Editing a nanobody against an Asgard single-stranded DNA binding protein

The surface covered by this nanobody ran from a group of largely hydrophobic strands, across neighbouring loops, to a helix and the charged tail that follows it. It belonged to our target, an Ssb-like, OB-fold single-stranded DNA binding protein from the Asgard group.

The target sequence was: MPTNICDIQPNTNVDIKARVLMMQPPRTVRSKQGSPLQVAEAILGDSTGRIPLTLWQKQIYLVKVGNVVEITSAYASSFQGITRITLGRTGRLKVIEDPEFPTLHDLLQEIREEDDD

The starting nanobody was: QVQLVESGGGLVQAGGSLRLSCAASGSISDNYIMGWYRQAPGKERELVAAIFIGSGFTYYADSVKGRFTISRDNAKNTVYLQMNSLKPEDTAVYYCAAIDPLTFDRYWGQGTQVTVSS

The predicted pose of the binder on its target:
Amino acid sequence: MPTNICDIQPNTNVDIKARVLMMQPPRTVRSKQGSPLQVAEAILGDSTGRIPLTLWQKQIYLVKVGNVVEITSAYASSFQGITRITLGRTGRLKVIEDPEFPTLHDLLQEIREEDDD
Amino acid sequence: QVQLVESGGGLVQAGGSLRLSCAASGSISDNYIMGWYRQAPGKERELVAAIFIGSGFTYYADSVKGRFTISRDNAKNTVYLQMNSLKPEDTAVYYCAAIDPLTFDRYWGQGTQVTVSS
């Protein structure tokens, strides 16, 4: 069963289902051997929260903003006080169709607390 | 802290066009989403269009697809909403929002009135 994003703990492997809400443009960094690597950060969301996902090399091109993804065995860690995930060696990411998952509209439309005032 | 100022609202006949502007003070992070929302009398505020600053990806509500276009000018720190083929049901106060994609906290402008007459 997928973990709700709000419940993800650092230093664990997690399975999640989420919508890709944002993708930063890829940038080039260098490996320890000096080879160029492409990296990009995405923001994933569900009805409970948001989480950054780091994507490397060809992983970057697996997803686009608006896709629903199933991710299995992603590794969660803490960096600068923020919980983040990466696929690592064990993680897999699959774009799926899930008509019952919250849409991009639903996630962007949610205006909480402002109407309670 | 981001401050937003909308302009370009007004009264227009059905079928006409308006262009709304949202000028942001200070820098907008490349991570942010800029959105236009509207609120008609007696209705909840609703999302109209959004642009993802980093990627340039755009989103439109079904009610405005094909008629409205969101765009930006990074040099001027400004987002635009071009509204064409306006209908009386587009009448609302239009609000610009800057949206943090991680928290979905929003920073709102004061709004600009758009009135479309028959």
């Amino acid at each position: 069963m997928p973990t709700n994003i709000c419940d993800i703990q650092p230093n664990t492997n997690v399975d999640i289902k989420a919508r890709v809400l944002m993708m930063q443009p890829p940038r080039t960094v260098r490996s320890k051997q000096g080879s160029p690597l492409q990296v990009a950060e995405a923001i994933l969301g569900d009805s409970t929260g948001r989480i950054p996902l780091t994507l490397w090399q060809k992983q970057i091109y697996l997803v686009k903003v608006g896709n629903v993804v199933e991710i299995t065995s992603a590794y969660a860690s803490s960096f600068q006080g923020i919980t983040r995930i990466t696929l690592g060696r064990t993680g897999r990411l699959k774009v799926i169709e899930d008509p019952e998952f919250p849409t991009l509209h639903d996630l962007l439309q949610e205006i909480r607390e402002e109407d309670d005032d | 802290q981001v401050q937003l100022v909308e302009s370009g609202g007004g009264l227009v006949q059905a079928g006409g066009s308006l262009r709304l502007s949202c000028a942001a003070s200070g820098s907008i992070s490349d991570n942010y989403i800029m959105g236009w929302y509207r609120q008609a009398p007696g209705k909840e505020r609703e999302l109209v269009a959004a642009i993802f600053i980093g990627s340039g990806f755009t989103y439109y509500a079904d009610s405005v697809k094909g008629r409205f276009t969101i765009s930006r000018d990074n040099a001027k720190n400004t987002v635009y909403l071009q509204m064409n083929s306006l209908k009386p049901e587009d009448t609302a106060v239009y609000y610009c929002a800057a949206i943090d994609p991680l928290t979905f906290d929003r920073y709102w402008g004061q709004g600009t009135q758009v009135t479309v007459s028959s």

All structures and effects described here came from computation, with nothing measured at the bench. Residues are numbered sequentially along each chain, without an antibody scheme. Each round made an edit to the best binder so far, which I will call the template.

We began with Asp30Ser in CDR1, where the aspartate had no lasting contact with the target. Predicted affinity was essentially unchanged. The serine found no partner either, so the lost charge probably mattered little, and the starting design remained the template.

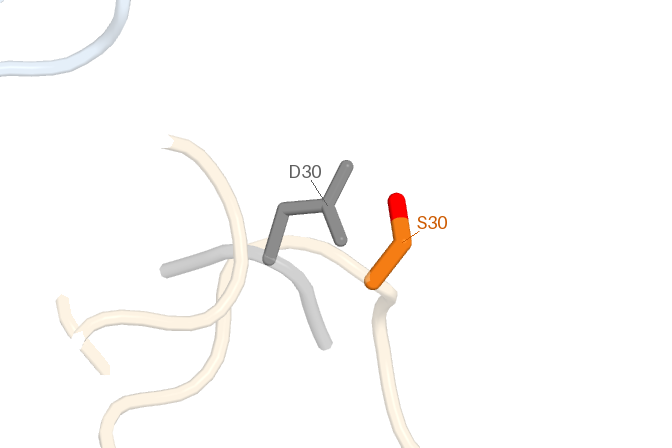
Asp30Ser, with the old side chain gray and the new one orange; target residues, blue in close-ups, are too distant to be drawn here. Here and below, any dashes link polar atoms that lie close in one sampled model; the text goes by what most predictions agree on, which may be fewer bonds.

Next came Arg106Tyr in CDR3. The arginine hydrogen-bonded to the backbone of target Leu108 and Glu110. The edit left predicted binding about level and was set aside. Tyrosine kept the bond to Leu108 and rested against Glu110, apparently an even trade.

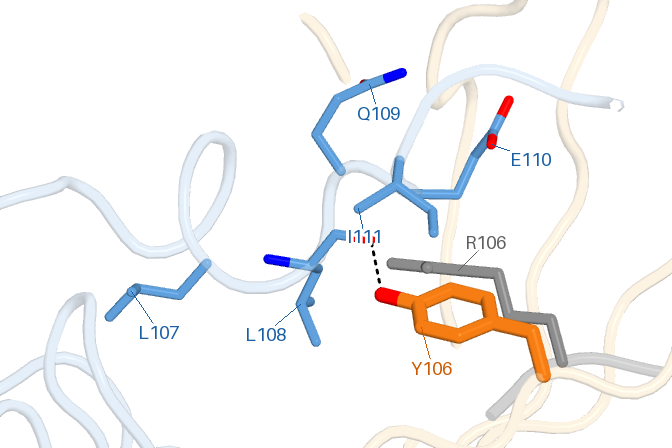
Arg106Tyr beside target residues Leu107 through Ile111.

Gly54Ala added a methyl group in CDR2, where the glycine only grazed target Pro25. Binding was predicted to be much the same, and the template stood. Alanine brushed target Gln24 and Pro25, probably burying too little surface to matter, while binder Tyr59 lost its hydrogen bond to target His105.

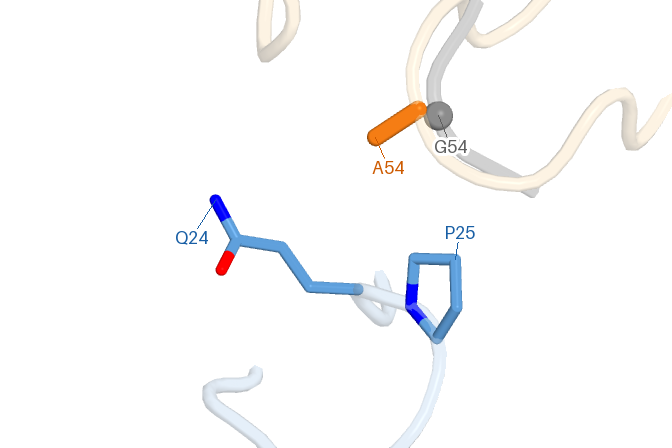
Gly54Ala with target Gln24 and Pro25.

Arg106Ser returned to the arginine that bonded to the target's backbone at the end of the helix. Predicted affinity held steady, so arginine stayed. Serine made neither bond and merely skimmed target Arg112, Glu113 and Glu114, suggesting that those bonds contributed little overall.

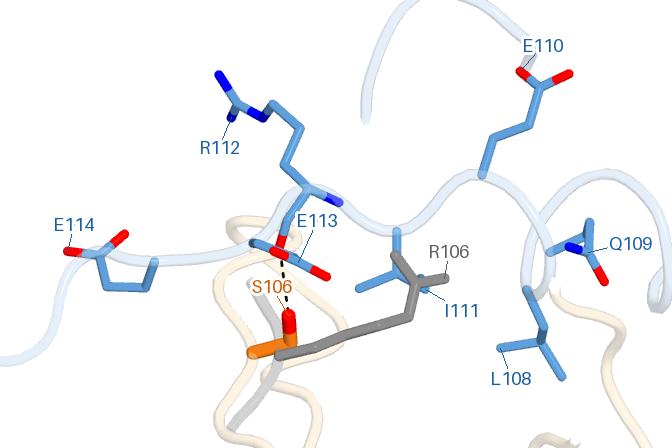
Arg106Ser alongside target residues Leu108 through Glu114.

Pro101Leu replaced a CDR3 proline in faint contact with target Leu21, Met22, Ile43 and Arg50. It made no real difference to predicted binding and was not kept. Leucine settled against Met22, Ile43 and Arg50, but the pose shifted, separating binder Phe104 from target Leu21 and breaking the bond from binder Arg106 to target Leu108. Gains and losses may have cancelled.

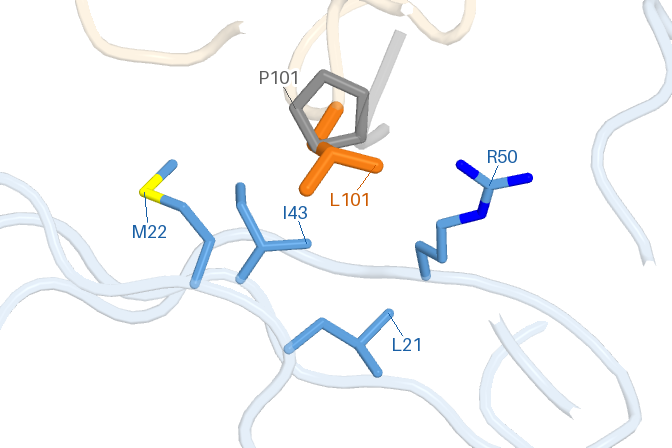
Pro101Leu among target Leu21, Met22, Ile43 and Arg50.

One position along, Leu102Ile reshaped a side chain that lay against target Ile43, Arg50 and Pro52. Predicted affinity was comparable, and the template kept its leucine. Of those contacts, isoleucine retained only Pro52, so the exact fit of a hydrophobic residue here seemed negotiable.

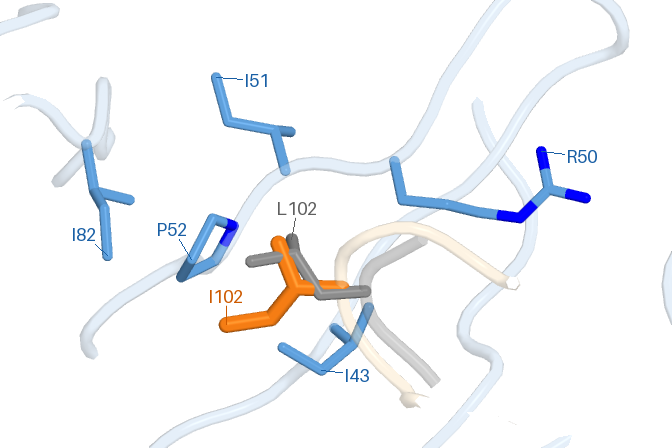
Leu102Ile with target Ile43, Arg50, Ile51, Pro52 and Ile82.

Asn31Ser shortened a CDR1 residue that lightly touched target Met22 and Gln24. The prediction was for similar binding, leaving the template as it was. Serine made the same glancing contacts, as one might expect of a polar swap at the rim.

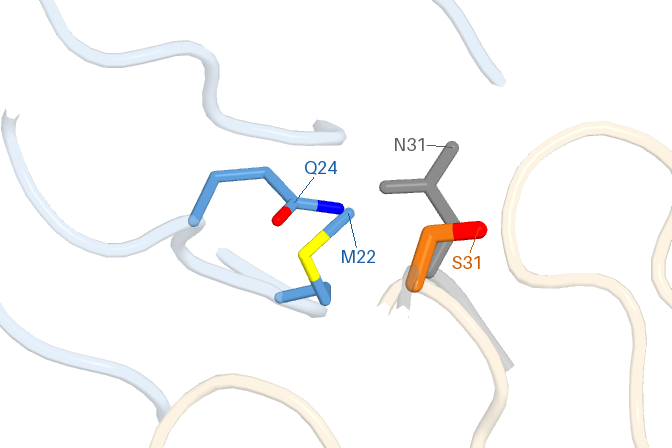
Asn31Ser near target Met22 and Gln24.

In CDR2, Tyr59Trp enlarged a ring that sat against Leu104 and His105 of the target helix and hydrogen-bonded to that histidine. The edit was predicted to impair binding and was dropped. The variant could not be placed reliably, so its contacts were unknown. Tryptophan lacks the hydroxyl and may also have been too bulky for this site.

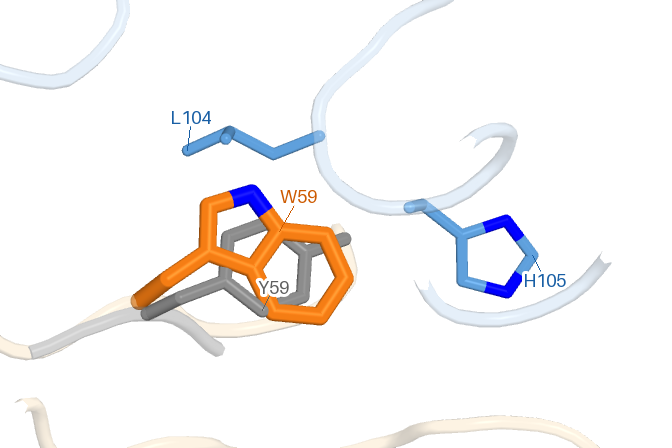
Tyr59Trp with target Leu104 and His105.

Ser55Thr altered a CDR2 serine just within reach of target Met23. Predicted affinity hardly moved, and serine stayed. Threonine made firmer contact with Met23, while binder Asn31 and Pro101 closed onto target Gln24 and Met22, respectively. Extra contact along this edge apparently bought little.

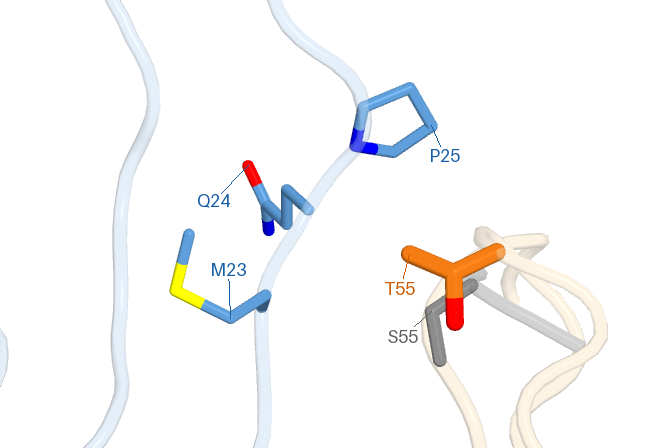
Ser55Thr beside target Met23, Gln24 and Pro25.

Phe52Leu took away a CDR2 ring that covered target Leu21, Met22 and Val65. It was predicted to be neutral for binding and was not adopted. Leucine held only Met22, but binder Ile33 now reached that methionine too, perhaps compensating for the smaller side chain.

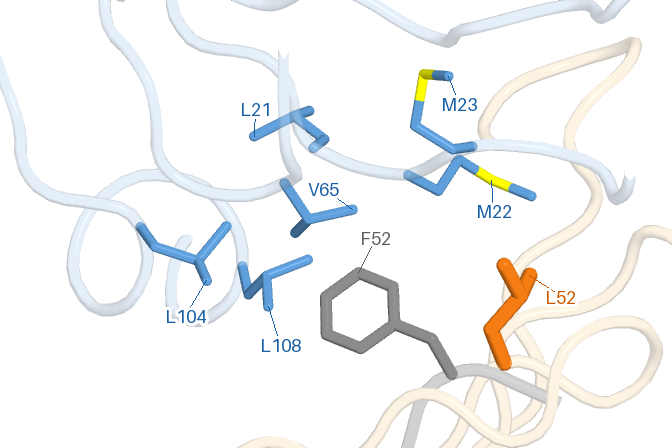
Phe52Leu with target Leu21, Met22, Met23, Val65, Leu104 and Leu108.

Leu102Asp put a negative charge where the CDR3 leucine met target Ile43, Arg50 and Pro52. Predicted affinity was lower, so leucine remained. No dependable pose emerged. Since isoleucine had been tolerated, the likely problem was bringing a carboxylate onto a hydrophobic patch, even with an arginine nearby.

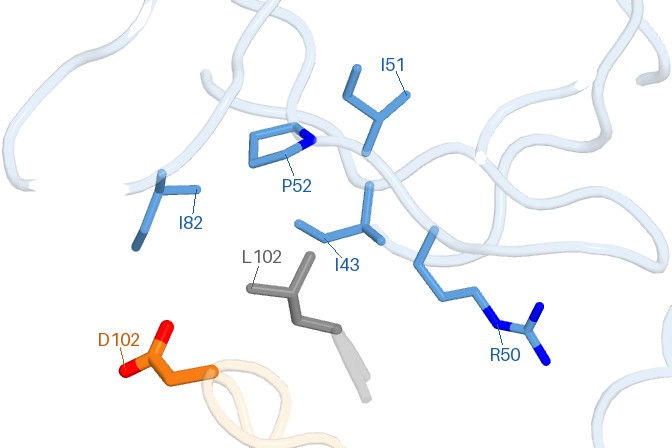
Leu102Asp, laid onto the template's pose, with target Ile43, Arg50, Ile51, Pro52 and Ile82.

Back in CDR1, Ile33Met exchanged a branched residue that scarcely reached target Leu108 for a longer, flexible one. This was predicted to improve binding, and the variant became the template. Methionine itself still only grazed Leu108. Around it, binder Leu47 traded target His105 for Gln109, binder Tyr59 and Pro101 gained target Leu108 and Met22, respectively, and binder Phe104 left target Leu21. The benefit may have come from this resettling.

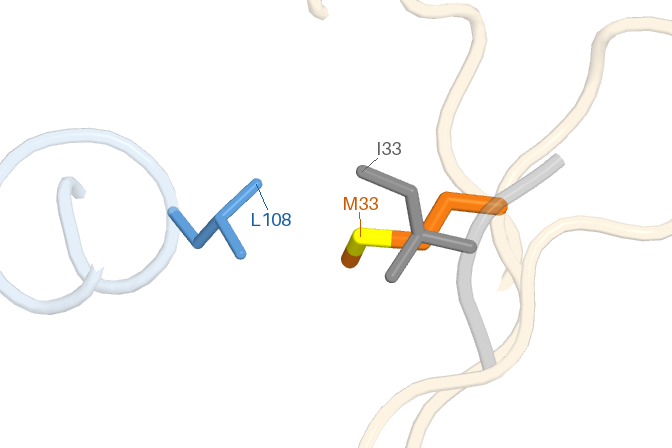
Ile33Met near target Leu108.

With Met33 in place, Ser55Lys changed the CDR2 serine, which now skimmed target Met23, Gln24 and Pro25. The variant had lower predicted affinity and was discarded. Lysine found no stable partner, although binder Tyr37 gained contact with target Ile111. A long, charged chain possibly suited this edge less than compact serine or threonine did.

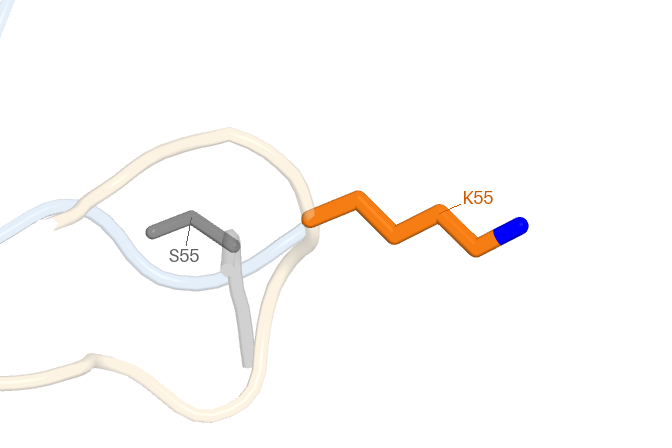
Ser55Lys, with the old binder laid onto the new pose and no target residue near enough to draw.

Ile99His changed a CDR3 residue that had no consistent contact with the target. Predicted affinity was far higher, and His99 joined Met33 in the template. Histidine made slight contact with target Leu108, and binder Tyr37 came against target Ile111. These small changes did not explain so large a gain, though an effect on the shape of CDR3 was one possibility.

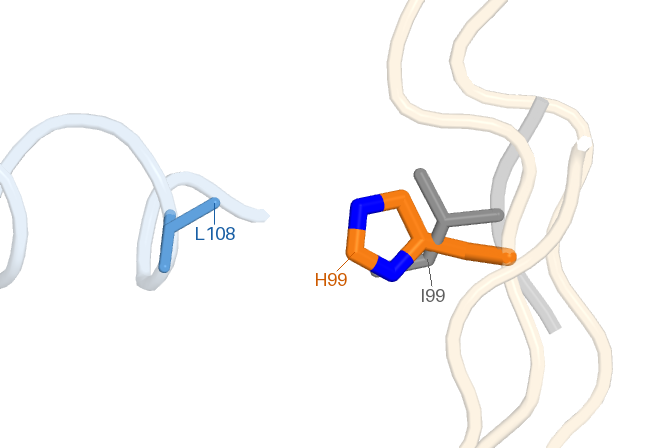
Ile99His near target Leu108.

Pro101Leu was then tried on this template, where the proline rested on target Met22. This time it was predicted to impair binding severely, and proline was retained. Leucine contacted target Met22 and Ile43, while binder Leu102 exchanged target Arg50 for Ile82 and binder Phe104 picked up target Gly49. The same edit had earlier been neutral, so the loop may have depended more on proline's rigidity once Met33 and His99 were present.

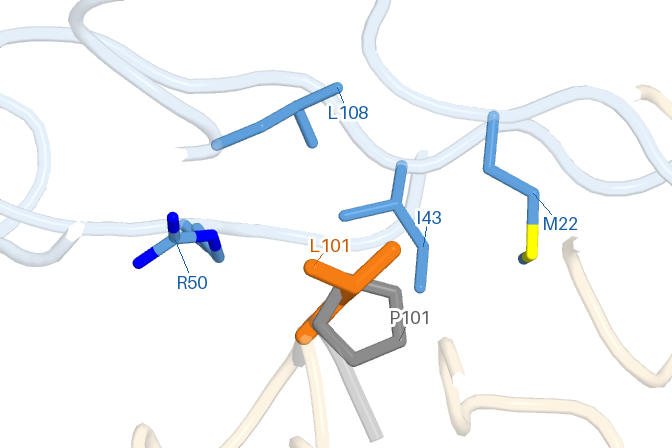
Pro101Leu among target Met22, Ile43, Arg50 and Leu108.

Phe104Gly removed a CDR3 ring that by now lay against target Arg50, Glu110 and Arg112. Predicted affinity came out lower, and the edit was rejected. Glycine had no persistent contact, and binder Phe52 and Pro101 lost target Leu21 and Met22, respectively. New hydrogen bonds to target Gln109 apparently could not offset the missing ring and a potentially looser loop.

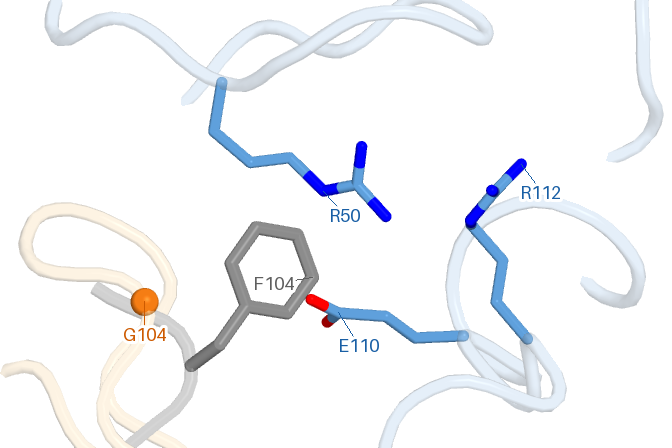
Phe104Gly with target Arg50, Glu110 and Arg112.

The best design overall was therefore Ile33Met/Ile99His, with far higher predicted affinity than the start and an interface modelled with moderate confidence.

Its sequence was: QVQLVESGGGLVQAGGSLRLSCAASGSISDNYMMGWYRQAPGKERELVAAIFIGSGFTYYADSVKGRFTISRDNAKNTVYLQMNSLKPEDTAVYYCAAHDPLTFDRYWGQGTQVTVSS

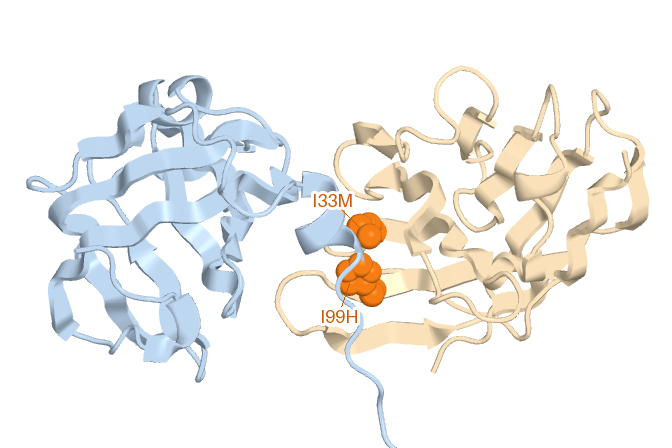
The whole final complex, with the target pale blue, the binder pale orange and the Ile33Met/Ile99His side chains as orange spheres.

So what did this target want from a binder? The predictions favored hydrophobic and aromatic cover around target Leu108, supplied by binder Met33, Leu47, Phe52 and Tyr59, with histidine at binder position 99. Framework residues Tyr37, Arg45 and Trp108 surrounded target Ile111, although no edit tested them. On the binder, the predictions also favored tyrosine at 59, facing target His105, an aliphatic side chain at 102, the phenylalanine ring at 104 and, alongside Met33 and His99, proline at 101.

Binder positions 30, 31, 52, 54 and 106 tolerated the edits tried on the starting design, and position 55 accepted a small hydroxyl-bearing residue. The choices to avoid, according to the predictions, were tryptophan at 59, aspartate at 102, lysine at 55, glycine at 104 and, once Met33 and His99 were in place, leucine at 101.